Client: What surface of the target does this nanobody cover?

Consultant: The site is a mostly helical patch, with some loop residues, on an anti-anti-sigma factor from Amycolatopsis. All structures and binding outcomes here are computed rather than measured.

Client: Here are the sequences, numbered sequentially along each chain, not by an antibody scheme.

Target: MTALRAIWTTPDPRTLRGALSGDLDQVTGDDLLTELTAQLTPGLDDVRLDCGTLGHCDSYGLSILLMIARRVRASGANLHLDERPPELERLLHQTRTLDFLTARAPAE

Starting binder: QLQLVESGGGLVQAGGSMRLSCAASGTLTPVGTGWHRQAPGKQRELVAKIIFDFIAYDDSVKGRFTISRDNTKNTVYLQMNSLKVEDTAVYYCAAMVFTRTITWYWGQGTQVTVSS

Co-folded model of the target and the binder:
């Protein structure tokens, strides 16, 4: 088991970036969701999760990503999953969830 | 665990309409449900999906097909309008369930034949 770490930065006033390392699973997923939710502010256009050093992501981890996408979209921002490692890319393709995870926020 | 039964297929004239149903039974609740189709000699392709309240369609059916869900009946529908001969295929319902692993459950398929 590898603890998940997220480093949050604001590269510009309308972008929140989180660099992820470690495993996203039942042990770590709820904390990530809580941290991300606390970082969301009105006026963000984009939330970028850099997944380049993300380790294992299991089915619980995927459910957390789905919930993150719903939160980010509800706040009016778009979620991006940058630098997806091959294992994550395969999971999102096999489950057909990538387009949901990166869908634009509804205009209303 | 989870069983999916498609119904509603058959023969229809081009330009016509047809509604497919996918009834789910069992103890598991899927995260997402989708309709796939396989035409003769072709690979199975995703046509429409619903994940929570997110809906997406293959470009070839946008504006003509509508996916919907009735949670009181545990049923997902595919309303197909303005049918074309190239829509002829076996249509499969598929559901994705998260347990210890990610498991896809498939129905047996229902034939849709569109005649000109």
């Amino acid at each position: 088991m590898t603890a998940l770490r997220a480093i949050w930065t604001t590269p510009d006033p309308r972008t929140l970036r989180g660099a992820l390392s470690g495993d996203l699973d039942q042990v770590t997923g709820d904390d990530l969701l809580t941290e991300l939710t606390a970082q969301l502010t009105p006026g963000l256009d984009d939330v970028r999760l850099d997944c380049g050093t993300l380790g294992h992501c299991d089915s619980y981890g995927l459910s957390i990503l789905l919930m993150i996408a719903r939160r980010v979209r509800a706040s009016g921002a778009n979620l991006h999953l940058d630098e997806r490692p091959p294992e994550l890319e395969r999971l999102l393709h096999q489950t057909r969830t990538l387009d949901f995870l990166t869908a634009r926020a509804p205009a209303e | 665990q989870l069983q999916l039964v498609e119904s509603g297929g058959g023969l229809v004239q081009a330009g016509g309409s047809m509604r497919l149903s996918c009834a789910a039974s069992g103890t598991l609740t899927p995260v997402g449900t989708g309709w796939h189709r396989q035409a003769p000699g072709k690979q199975r392709e995703l046509v429409a999906k619903i994940i929570f309240d997110f809906i997406a369609y293959d470009d070839s059916v946008k504006g003509r097909f509508t996916i919907s869900r009735d949670n009181t009946k545990n049923t997902v529908y595919l309303q197909m309008n303005s049918l074309k001969v190239e829509d002829t295929a076996v249509y499969y319902c598929a559901a994705m369930v998260f347990t210890r692993t990610i498991t896809w459950y498939w129905g047996q398929g229902t034939q849709v034949t569109v005649s000109s």

How does Met96 to Thr, in the binder's CDR3 loop, affect the favourability of binding?

Consultant: It is predicted to go down. Neither design has a reliable pose, so contacts cannot say why. The start remains the baseline, meaning the best design so far, on which each variant is built.

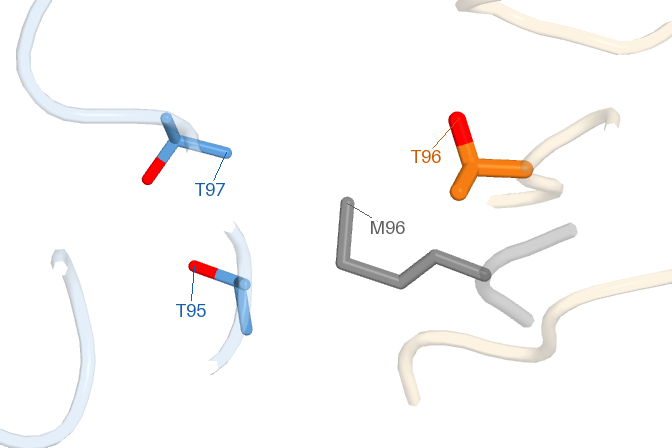
Met96 to Thr with target Thr95 and Thr97, showing the old side chain in gray, the new in orange and target residues in blue. Throughout, dashed lines are the polar contacts of just the one model drawn; a bond that most other predictions lack is treated as absent in the text.

Client: Is Phe52 to Leu in CDR2, together with Met96 to Asn, expected to increase affinity?

Consultant: No; a decrease is expected, and both are dropped. The pose is still uncertain, and either change could be responsible.

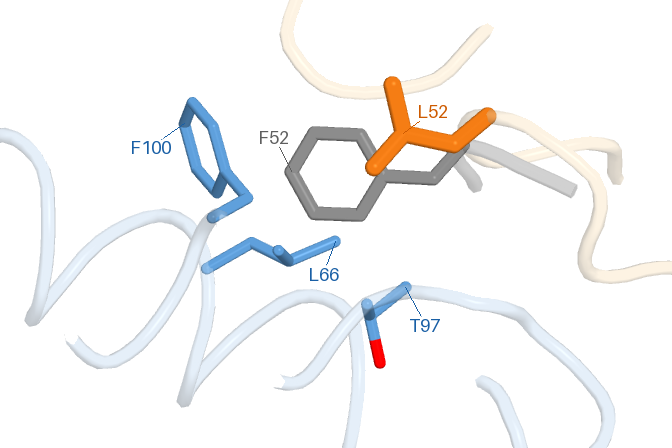
Phe52 to Leu with target Leu66, Thr97 and Phe100, the old binder laid onto the new pose.

Client: Would you expect Met96 to Leu to loosen the binder's hold?

Consultant: No, the predicted hold is about the same, and Met stays. There is no trustworthy pose to interpret, though leucine resembles methionine in size and nonpolar character.

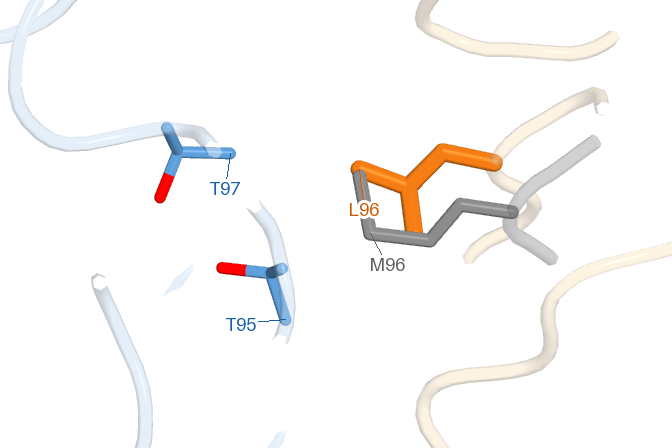
Met96 to Leu with target Thr95 and Thr97.

Client: What does Met96 to Tyr do to the favourability of binding?

Consultant: It goes down in the prediction, so the baseline stands. A bulky aromatic ring may fit poorly here, but the unsettled pose leaves that a guess.

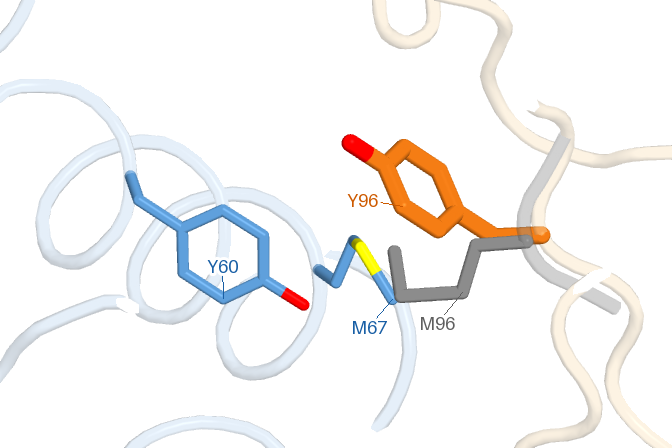
Met96 to Tyr with target Tyr60 and Met67, the old binder laid onto the new pose.

Client: Should Phe54 to Trp, in CDR2, increase affinity?

Consultant: Yes, an increase is expected. The previously uncertain binder now takes a defined pose, with Trp54 against target Asp99, Phe100 and Ala103. The larger ring probably covers this patch more fully. Trp54 joins the baseline.

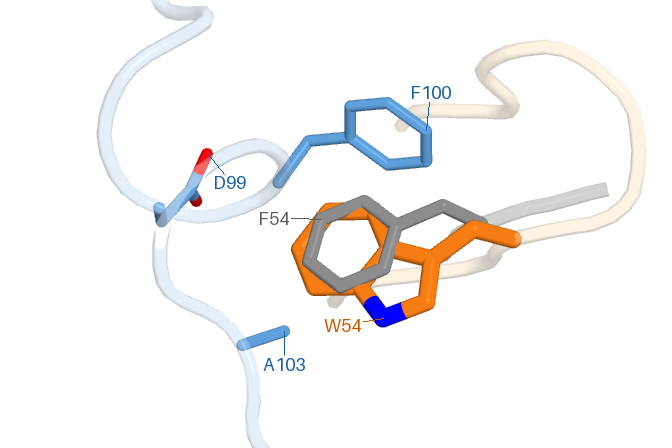
Phe54 to Trp with target Asp99, Phe100 and Ala103.

Client: Would Lys49 to Arg, also in CDR2, loosen the hold?

Consultant: Yes, the modelled hold loosens greatly. Lys49 forms a salt bridge with target Asp99 and a hydrogen bond to the backbone of target Arg96; with arginine, no dependable pose remains. The charge is preserved, so the broader tip may not suit that geometry. Lys stays.

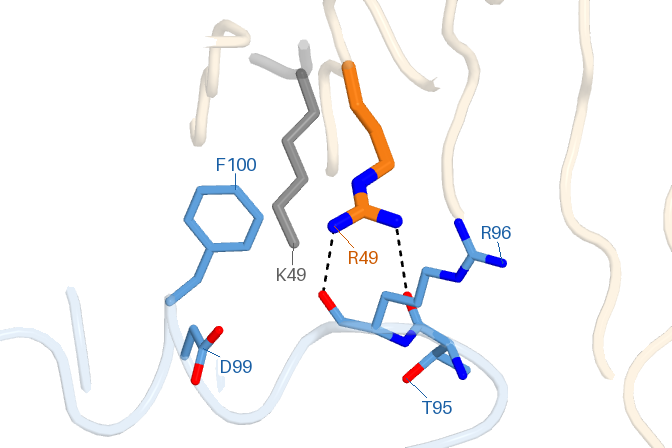
Lys49 to Arg with target Thr95, Arg96, Asp99 and Phe100.

Client: How does binding respond to Met96 to Gln?

Consultant: Its predicted favourability falls sharply. Met96 rests against target Thr95 and Thr97, whereas glutamine leaves the pose unresolved. The lengths are similar, which suggests that burying a polar amide is the cost. Met is retained.

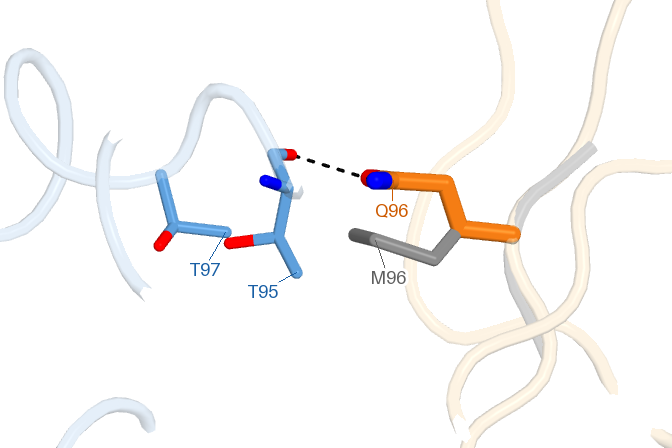
Met96 to Gln with target Thr95 and Thr97.

Client: Is Phe52 to Asp expected to raise affinity?

Consultant: No; a large decrease is expected, so Phe stays. Its ring lies against target Leu66, Arg70 and Phe100, and the aspartate variant cannot be placed reliably. Despite the nearby arginine, this patch seems to need nonpolar bulk more than an opposite charge.

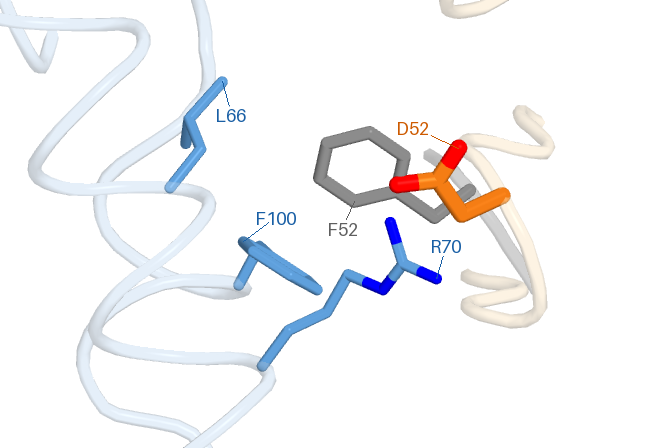
Phe52 to Asp with target Leu66, Arg70 and Phe100, the variant laid onto the earlier design's pose.

Client: Would you expect Thr101 to Gln, in CDR3, to weaken the hold?

Consultant: No, the computed hold is essentially unchanged. Threonine only grazes target Ser59, while the glutamine variant makes a backbone hydrogen bond to it. A new bond need not bring a net gain, perhaps because it replaces one to water. The baseline keeps Thr.

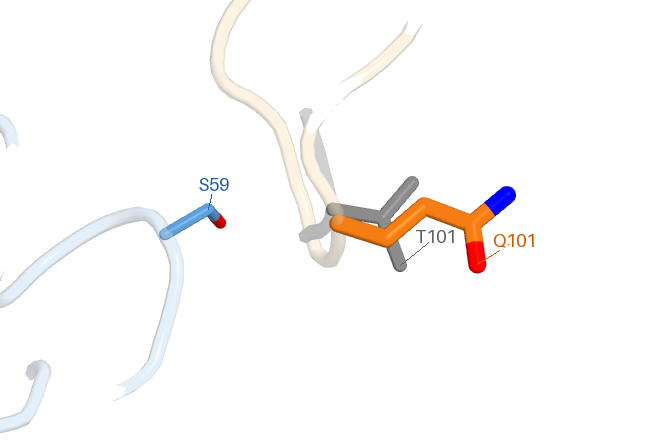
Thr101 to Gln with target Ser59.

Client: How is favourability affected by Lys49 to Ile plus Ala56 to His, both in CDR2?

Consultant: It is predicted to drop steeply, and neither is kept. Ala56 only brushes target Asp99 in the baseline, and the variant has no clear pose. Isoleucine cannot supply lysine's salt bridge or side-chain hydrogen bond, a plausible cause, but crowding by histidine may also matter.

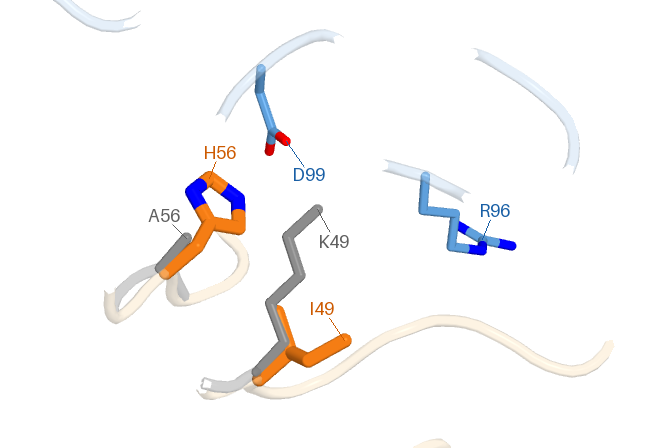
Lys49 to Ile and Ala56 to His with target Arg96 and Asp99, the variant laid onto the earlier design's pose.

Client: With binder Trp54 present, should Met96 to Leu increase affinity?

Consultant: No; no real change is expected. Leucine touches target Thr95 and Thr97 more lightly than methionine does, yet a medium-sized nonpolar side chain appears sufficient. Met remains.

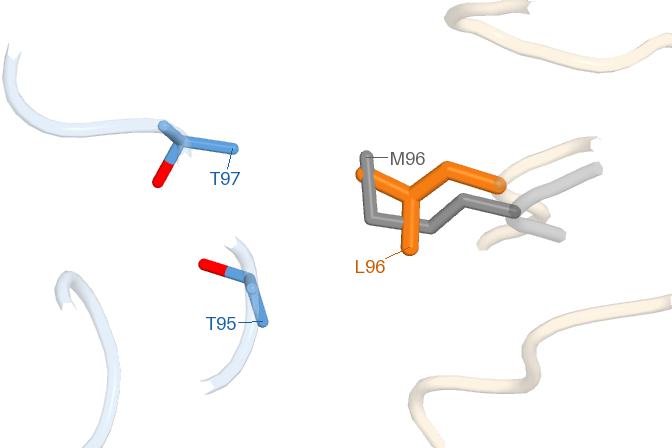
Met96 to Leu with target Thr95 and Thr97.

Client: Would Ile51 to Val, in CDR2, loosen the hold?

Consultant: Yes, the predicted hold is far looser, so Ile stays. Ile51 sits against target Phe100, and with valine the pose becomes uncertain. Valine is just one carbon smaller, suggesting that reach matters here.

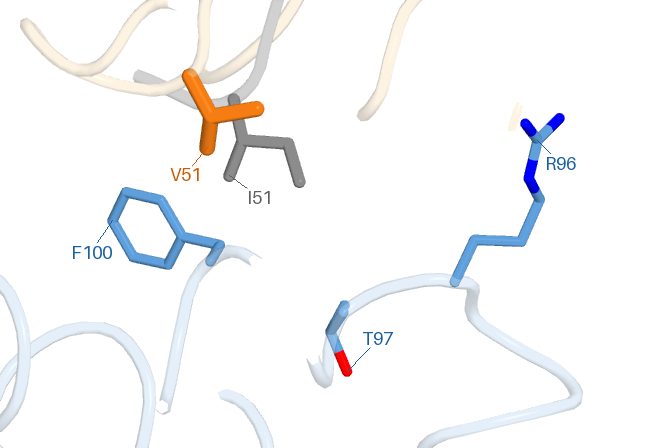
Ile51 to Val with target Arg96, Thr97 and Phe100.

Client: How does Gly32 to Leu, in CDR1, affect the favourability of binding?

Consultant: It goes up greatly in the prediction. Glycine has no consistent target contact, while leucine lightly meets target Thr95 and Arg96. Elsewhere, binder Ile51 gains packing against target Thr97, and binder Trp104 against target Arg96. Much of the benefit may therefore be indirect, with leucine steadying the loop or its neighbours. Leu32 enters the baseline.

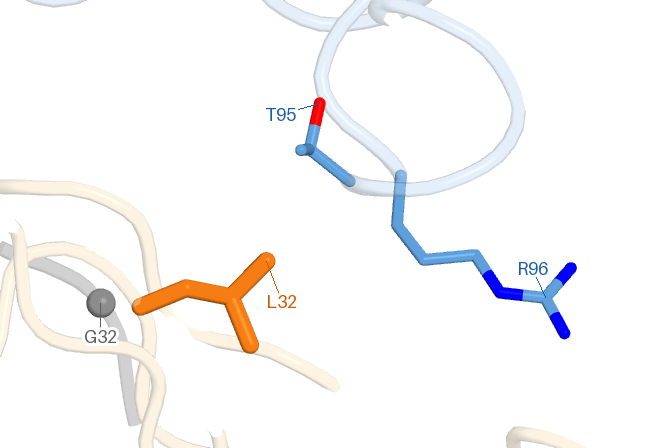
Gly32 to Leu with target Thr95 and Arg96.

Client: Is Trp54 to Thr, combined with Met96 to Ser, expected to increase affinity?

Consultant: No; a large decrease is expected, and the baseline stands. There, Trp54 covers target Asp99, Phe100 and Ala103, and Met96 meets target Thr95; the variant lacks a credible pose. Both small polar replacements probably give up packing, but their effects cannot be separated.

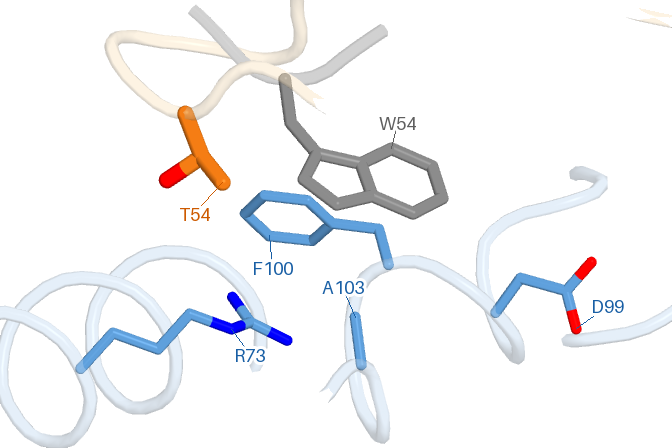
Trp54 to Thr with target Arg73, Asp99, Phe100 and Ala103.

Client: Would you expect Thr33 to Ile, in CDR1, to loosen the hold?

Consultant: No, the modelled hold is much the same. Neither residue keeps in contact with the target, so the added nonpolar surface presumably has nothing there to cover. Thr stays.

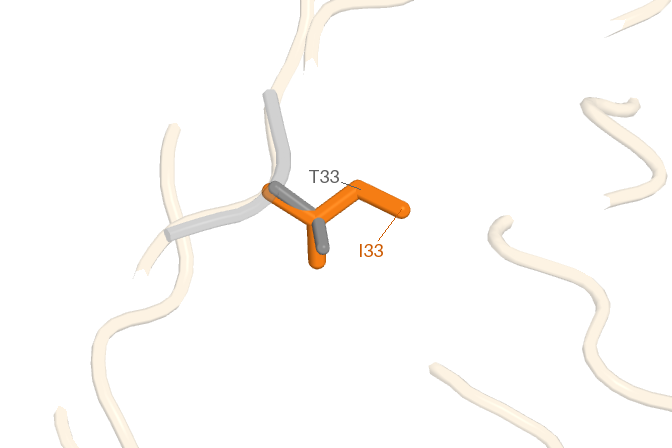
Thr33 to Ile, with no target residue close enough to be drawn.

Client: How do Phe98 to Ile and Arg100 to Gln, together in CDR3, affect favourability?

Consultant: It is predicted to go up, and both are carried forward. Phe98 lies against target Leu62, Ser63 and Leu66, whereas Ile98 meets target Ser59 and Leu62. Binder position 100 keeps its backbone hydrogen bond to target Ser59. Isoleucine may fit the helix better, or removing a positive charge may help; the contacts do not settle it.

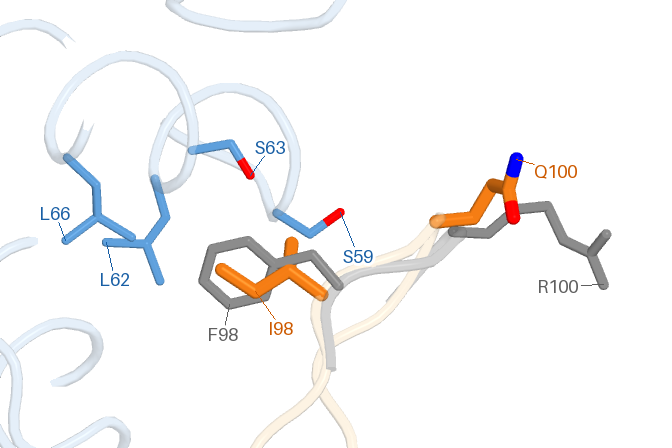
Phe98 to Ile and Arg100 to Gln with target Ser59, Leu62, Ser63 and Leu66.

Client: Which design ranks highest overall?

Consultant: The one carrying Gly32 to Leu, Phe54 to Trp, Phe98 to Ile and Arg100 to Gln. Its predicted binding is far better than the start's, and its interface is modelled with confidence.

Its sequence is: QLQLVESGGGLVQAGGSMRLSCAASGTLTPVLTGWHRQAPGKQRELVAKIIFDWIAYDDSVKGRFTISRDNTKNTVYLQMNSLKVEDTAVYYCAAMVITQTITWYWGQGTQVTVSS

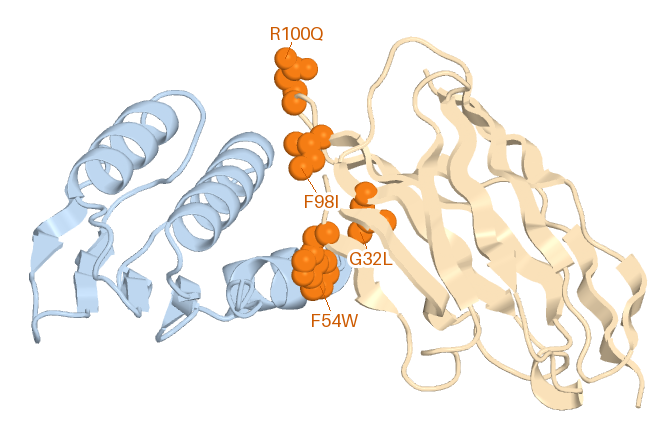
The whole final complex, with the target pale blue, the binder pale orange and side chains that differ from the start as orange spheres.

Client: What does this target want from a binder?

Consultant: The predictions favour nonpolar cover around target Phe100, supplied by CDR2: the full reach of Ile51, the ring of Phe52 and the larger ring of Trp54. Beside them, they favour lysine at binder position 49, linking target Asp99 and the backbone of target Arg96.

Around target Thr95 and Arg96, they favour leucine over glycine at binder position 32 and a medium nonpolar side chain, Met or Leu, at 96, with binder Trp104 alongside. At target Ser59, binder Ile98 and Ile102 provide packing, while binder Thr99 and Gln100 make backbone hydrogen bonds. The gain from Ile98 and Gln100 is supported only as a pair.

They argue against aspartate at binder position 52 and polar side chains or tyrosine at 96. They also warn against assuming that a similar residue is safe: Lys49 to Arg and Ile51 to Val each bring a large predicted loss.